Researcher: The target is a DUF309 domain-containing protein from Chloroflexineae, with this sequence: MGSSDHQCSEAADALVCGIHLFNQGEFWHAHEQWEICWRAAQGMDADFYQALIQSAAALVKWRQGNLRGLRLNWAKAQRRLSRLPSFYRGIDLARLQTAMTALVNDPELASAPVLDLPPAQ

The starting minibinder is: MLTIKEFIEGLSRALFEGNKSAAEELLEAYREGKVKISREELKEVIEERKRRLQSLNIDDEDQKAVLRIREREIR

Structure prediction before any mutation:
């Protein structure tokens, strides 16, 4: 099966599946998992998933060498992250913001950001 | 021959990434009959994906350009 075969076997952990895909540089696939989460989310959860999706969209632009697209999409994600706690659903959002800011400021020398997995429950 | 699922995923990816050349290749395959999707099914897929991009606020000029190509093909 095509790109959807990269996801975990069950949608119950789509946040975590998206994180694994994101850390592998599979940004389109990561966003597909996070859209599952986003469609079911309300309030701060919806903002959280949307910010992750917007970060993935920015990183697609970065990989294409499209620095304007990187900056525009990251600005949208950053604005949304600024309304969330710095640590949310087990994810260090402040660390993501720091890594993405560094990448935007120096796209040729930065490394792709990495998201920590939330604690096992 | 592309499955409907492979075609839809490919178009969805091209739209998300704003990849005009990938979108053109998929629409050429559609015009050549290499995927068994109806015009109405294609229109529904495009409109649904457009709504998602807009709701997520990730549609930019590249995605809009891909949408214009696909809209011309399914008028």
């Amino acid at each position: 099966m095509g790109s959807s075969d990269h996801q975990c076997s069950e949608a119950a952990d789509a946040l975590v599946c998206g994180i694994h895909l994101f850390n592998q540089g599979e940004f389109w696939h990561a966003h597909e998992q996070w859209e599952i989460c986003w469609r079911a989310a309300q309030g701060m959860d919806a903002d959280f998933y949307q910010a992750l999706i917007q970060s993935a969209a920015a990183l697609v632009k970065w990989r294409q060498g499209n620095l304007r697209g990187l900056r525009l999409n990251w600005a949208k994600a950053q604005r949304r992250l600024s309304r969330l706690p710095s640590f949310y659903r087990g994810i260090d959002l402040a660390r993501l913001q720091t890594a993405m800011t560094a990448l935007v400021n120096d796209p040729e020398l930065a490394s792709a950001p990495v998201l920590d997995l939330p604690p096992a429950q | 021959m592309l499955t409907i699922k492979e075609f839809i995923e490919g178009l969805s990816r091209a739209l998300f990434e704003g990849n005009k050349s990938a979108a053109e290749e998929l629409l050429e395959a559609y015009r050549e009959g290499k995927v068994k999707i109806s015009r109405e099914e294609l229109k529904e897929v495009i409109e649904e994906r457009k709504r998602r991009l807009q709701s997520l606020n990730i549609d930019d000029e590249d995605q809009k350009a891909v949408l214009r190509i696909r809209e011309r093909e399914i008028r």

Modeller: All the structures and binding effects discussed here are computed predictions, not measurements.

Researcher: The first trial is L56I, on the binder's third helix. The leucine rests against target E35, W38 and I53, with backbone hydrogen bonds to Q50 and Q54. What happens?

Modeller: The edit is predicted to weaken binding, so the starting design remains the template, the best design so far. Isoleucine keeps the same partners, but its branch near the backbone may fit them less well.

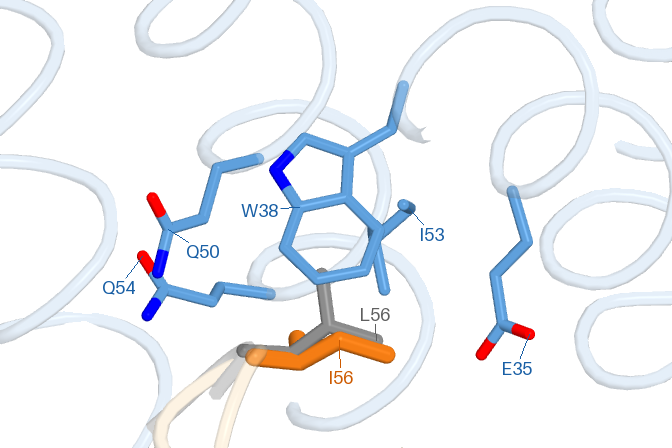
Binder edit L56I, with the old side chain gray, the new one orange, and target E35, W38, Q50, I53 and Q54 blue. Each close-up shows one of several predicted models, with close polar atoms joined by dashes; the description keeps to bonds found in a majority of the models.

Researcher: What about R13Q, S55A and R70Y together? R13, on helix 1, touches target W28. S55, on helix 3, touches target W38 and has a backbone hydrogen bond to Q50. R70, on helix 4, makes no lasting contact.

Modeller: They are predicted to strengthen binding greatly, and all three enter the template. Q13 and A55 keep the old contacts, and Y70 stays off the target. Alanine may favor the helix and suit the tryptophan ring, but no edit can be credited alone.

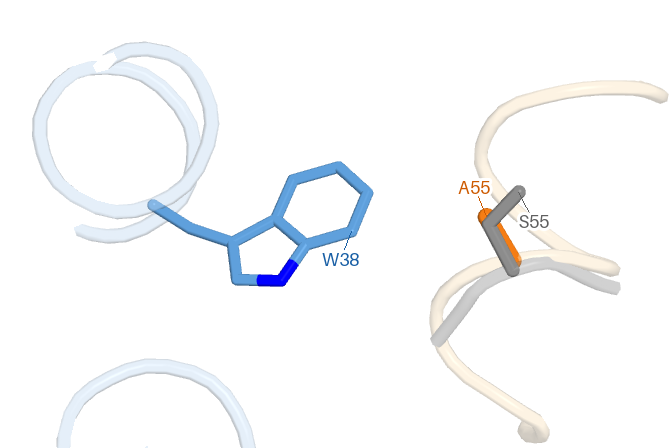
Binder edit S55A beside target W38.

Researcher: Next come E9Y, F16Y and I58H. On helix 1, E9 touches target W28, and F16 nestles among W28, H31, A56, A57 and V60. The binder's loop residue I58 meets target Q54 and A57.

Modeller: Much weaker binding is predicted, and the binder cannot be placed reliably. Adding polar groups at two hydrophobic contacts may be costly, though the edits' effects cannot be separated.

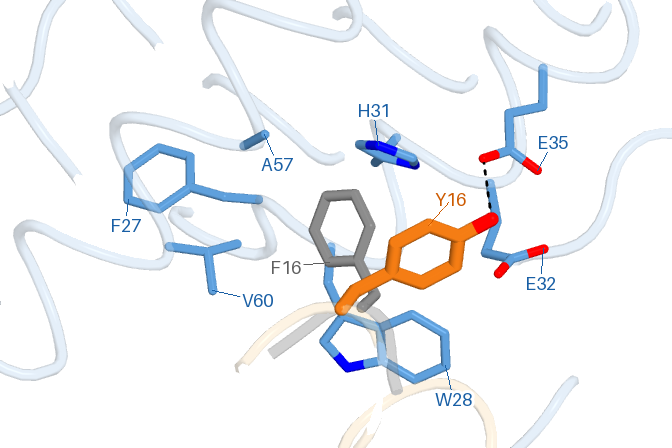
Binder edit F16Y among target residues including W28, H31, A57 and V60.

Researcher: And N57L? This loop asparagine lies against target K76 and makes a backbone hydrogen bond to it.

Modeller: That is predicted to weaken binding. Leucine keeps the hydrogen bond but loses the packing, and probably offers this positively charged patch nothing in return.

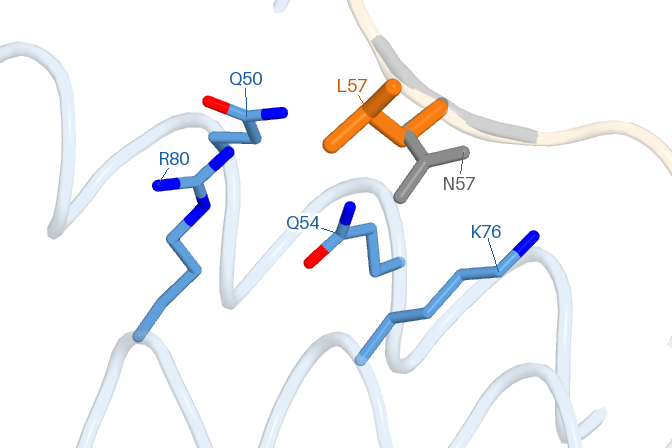
Binder edit N57L with target Q50, Q54, K76 and R80.

Researcher: Binder D62, on helix 4, forms a salt bridge with target K61 and a hydrogen bond with N66. How does D62Q fare?

Modeller: Binding is predicted to weaken. Glutamine hydrogen-bonds to both partners but cannot form the salt bridge, which suggests that the charge itself matters.

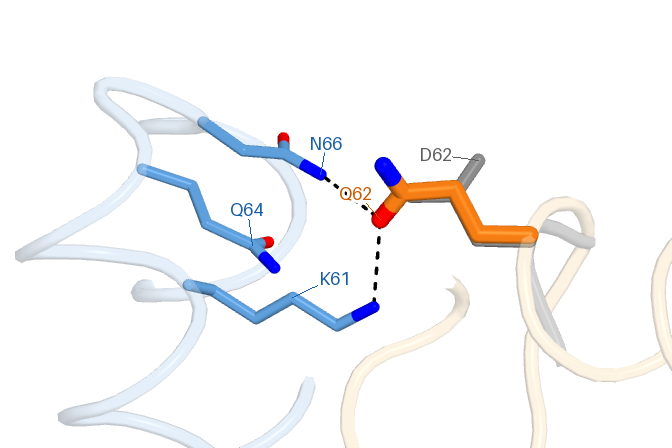
Binder edit D62Q near target K61, Q64 and N66.

Researcher: What of Q13K, A55S and L56S? Q13 touches target W28, A55 touches W38, and L56 fits among E35, W38, Q50 and I53.

Modeller: The combination is predicted to weaken binding sharply. K13 and S55 keep their partners, while S56 retains its backbone bonds but lies against only W38. A small polar residue in the leucine's pocket is the likeliest cause, though it is not isolated here.

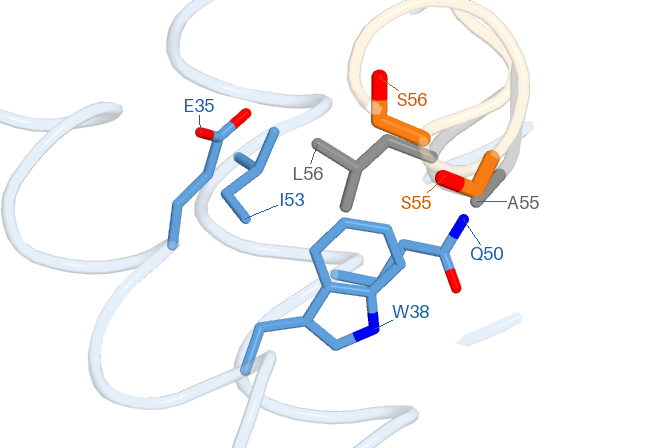
Binder edits L56S and A55S with target E35, W38, Q50 and I53.

Researcher: Suppose A55S comes with L56D and N57L, changing the alanine on target W38, the leucine in that pocket and the asparagine on target K76.

Modeller: A large loss of binding is predicted. D56 leaves the pocket for target K76 and a salt bridge with R80, L57 meets Q54, and S55 only grazes Q50. The new charge pair apparently cannot make up for the lost hydrophobic packing.

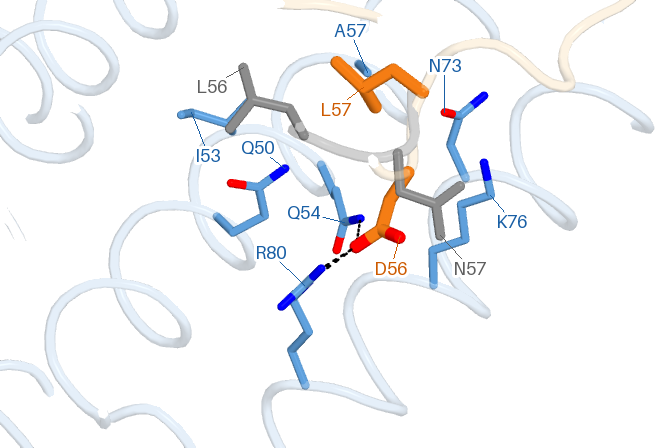
Binder edits L56D and N57L near target I53, Q54, K76 and R80, with the old binder laid onto the new pose.

Researcher: Then F16R, R52Q and I58F? F16 and I58 both touch target A57. R52, on helix 3, forms a salt bridge with target E35, close to the like-charged R39.

Modeller: These are predicted to weaken binding severely, leaving no dependable arrangement of the complex. Putting a charge at F16's largely nonpolar site, removing a salt bridge and enlarging residue 58 could each contribute.

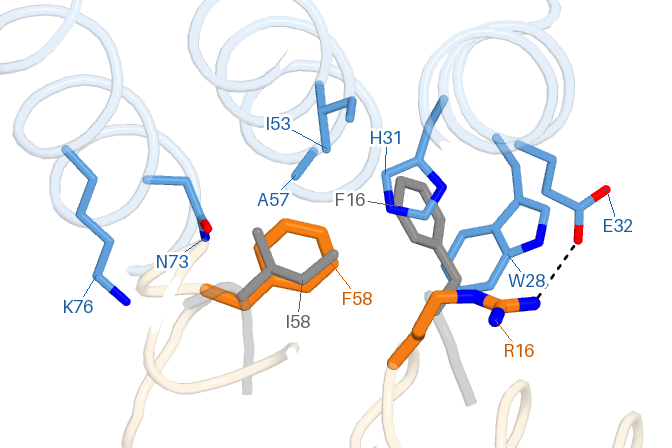
Binder edits F16R and I58F with target residues including W28, H31, I53 and A57.

Researcher: What does N57E do, replacing the asparagine that lies against target K76?

Modeller: It is predicted to strengthen binding, and it joins the template. Glutamate keeps the backbone bond to K76 and adds a salt bridge with target R80. Like leucine, it loses the packing on K76, so the charge pair probably makes the difference.

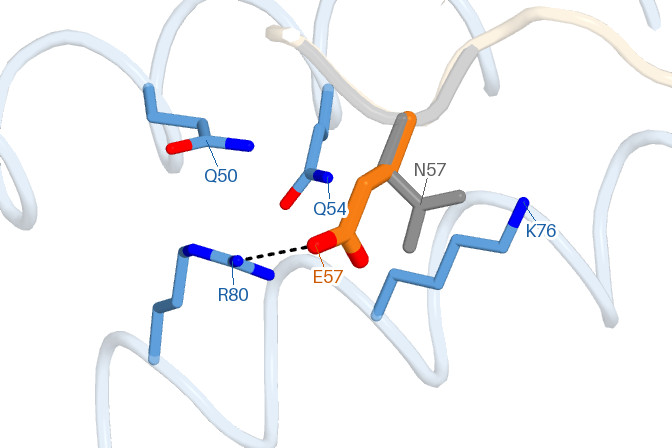
Binder edit N57E with target Q50, Q54, K76 and R80.

Researcher: Binder Q63, on helix 4, hydrogen-bonds to target K61. What follows from Q63W?

Modeller: The prediction is weaker binding. Tryptophan finds no stable partner, so the missing hydrogen bond is a plausible cause. Farther away, binder E9 and S12 also lose contact with target W28.

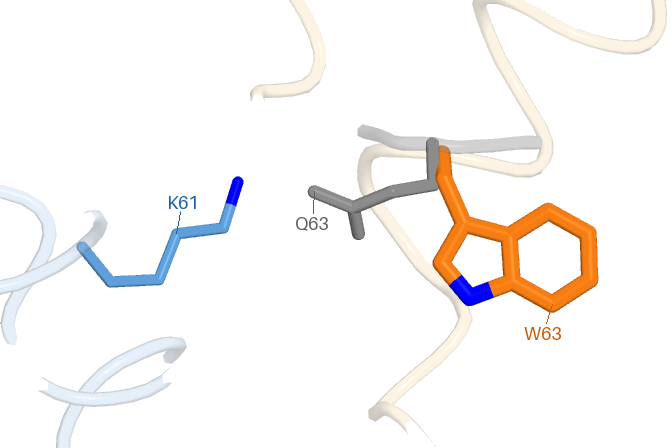
Binder edit Q63W beside target K61.

Researcher: How about E9F, E57H and I58K? E9 touches target W28, E57 pairs with R80, and I58 rests on Q54 and A57.

Modeller: Together they are predicted to weaken binding greatly, with no trustworthy placement to inspect. Histidine presumably gives up the salt bridge, and lysine brings positive charge near target K76, but neither effect is isolated.

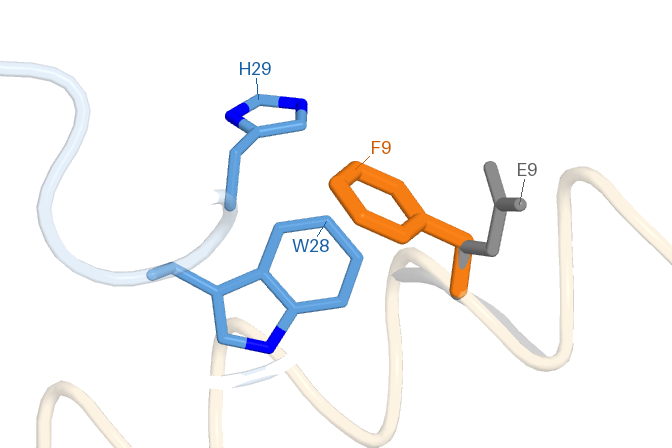
Binder edit E9F near target W28 and H29, with the variant laid onto the earlier design's pose.

Researcher: And L56V alone, where the leucine contacts target E35, W38, Q50 and I53?

Modeller: Predicted binding weakens sharply. Valine keeps the backbone bonds and touches W38 and I53, but no longer packs against E35 or Q50. Taken with isoleucine, this suggests that the pocket needs both leucine's reach and its shape.

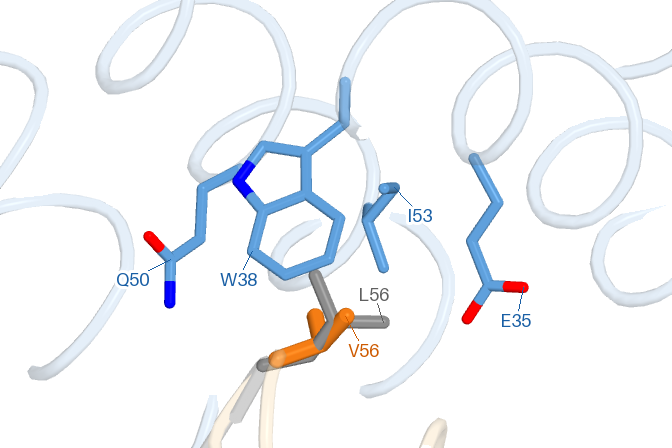
Binder edit L56V with target E35, W38, Q50 and I53.

Researcher: In the binder's loop, D60 hydrogen-bonds to target N73. What about D60A?

Modeller: It is predicted to weaken binding greatly. Alanine hardly reaches N73. The effect is large for a lost hydrogen bond, so the aspartate may also help shape the loop, although the contacts do not show that.

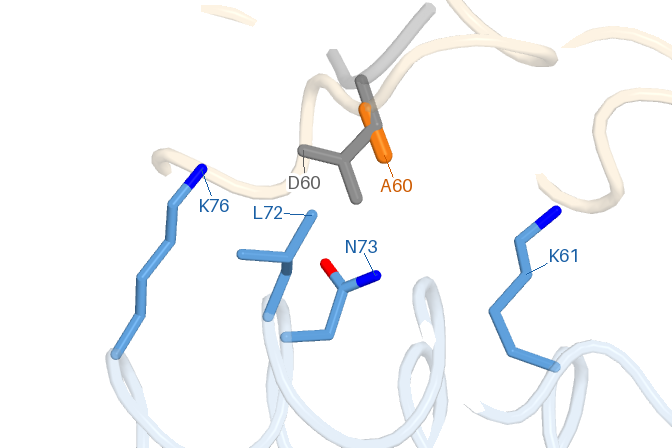
Binder edit D60A with target K61, L72, N73 and K76.

Researcher: Now take S12F, E17D and R52Y. On helix 1, S12 hydrogen-bonds to target W28, while E17 touches V60 and has a backbone bond to Q64. Binder R52 pairs with target E35.

Modeller: Binding is expected to be far weaker. F12 has no steady partner, D17 only brushes the target, and Y52 lies against W38 instead. Binder R49 also loses its salt bridge with target E32. The combined loss of polar contacts may explain the result.

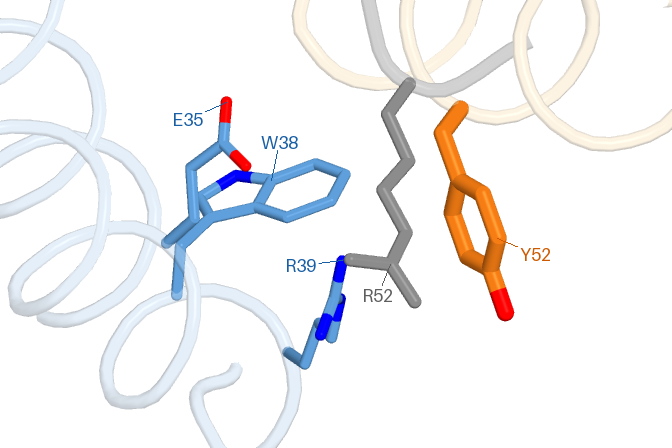
Binder edit R52Y with target E35, W38 and R39.

Researcher: What happens with L2I, S12E and F16R? L2, near the binder's N-terminus, has no lasting contact. S12 bonds to target W28, and F16 fills the site between W28 and V60.

Modeller: This trial is predicted to weaken binding. The binder shifts, with I2 still off the target. E12 keeps the bond to W28 but nears the like-charged target E32. R16 keeps only W28 of the phenylalanine's partners and adds a backbone bond to Q64. New contacts, including a salt bridge from binder E57 to target R79, may partly offset the lost packing.

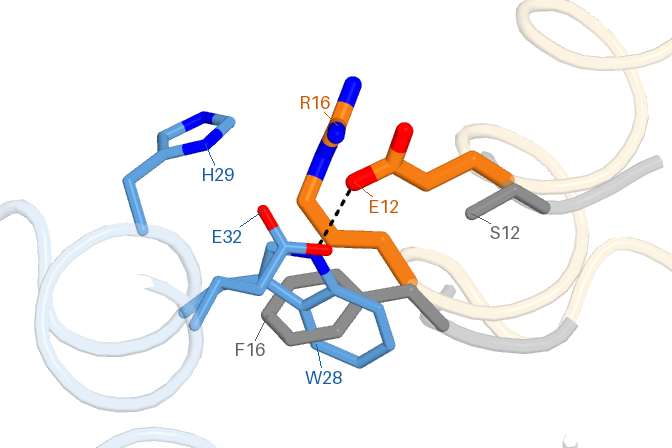
Binder edits F16R and S12E near target W28, H29 and E32, with the old binder laid onto the new pose.

Researcher: And S12E with F16Y and A55S? These replace the serine on target W28, the phenylalanine in the adjoining site and the alanine on target W38.

Modeller: They are predicted to weaken binding greatly, and again the binder shifts. S55 keeps its contacts, but E12 loses target W28 and sits near E32. Y16 holds W28 and V60 and gains a backbone bond to Q64, while losing H31, A56 and A57. Charge repulsion and a poorly accommodated hydroxyl are both plausible causes.

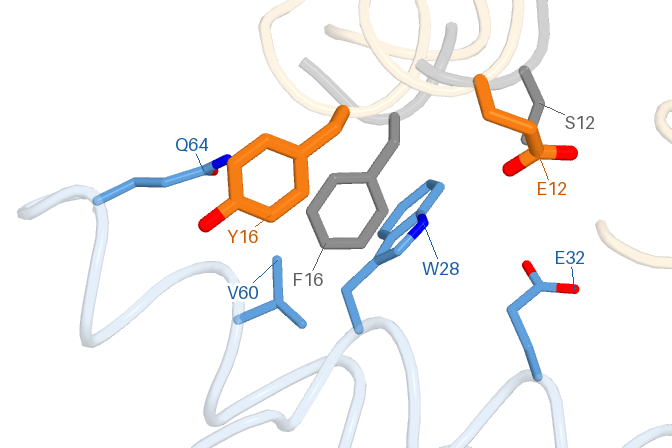
Binder edits F16Y and S12E near target W28, E32, V60 and Q64, with the old binder laid onto the new pose.

Researcher: Which design is best overall?

Modeller: The template carrying R13Q, S55A, N57E and R70Y is predicted to bind far more strongly than the starting design. Its sequence is: MLTIKEFIEGLSQALFEGNKSAAEELLEAYREGKVKISREELKEVIEERKRRLQALEIDDEDQKAVLRIYEREIR

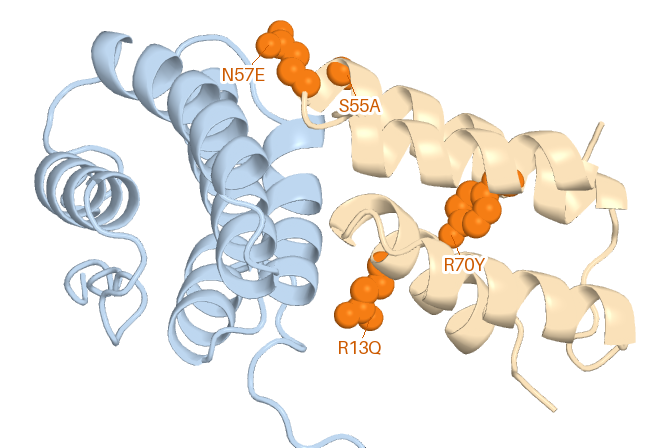
The final complex, with the target pale blue, the binder pale orange and side chains that differ from the start as orange spheres.

Researcher: What does this target want from a binder?

Modeller: The predictions favor two hydrophobic anchors: leucine at 56, against target W38 and I53, and phenylalanine at 16, among target W28, H31, A56, A57 and V60. They also favor keeping binder S12, A55 and I58, although the evidence for these and for F16 comes only from combined edits.

Around the anchors, they favor acidic side chains at 57 and 62, facing target R80 and K61, and hydrogen bonds from binder D60 to target N73 and from binder Q63 to target K61. Binder R49 and R52 complement the acidic patch at target E32 and E35. The predictions argue against shorter, beta-branched or polar residues at 56, probably against polar or charged groups at 16, and against trading the surrounding polar contacts for hydrophobic bulk.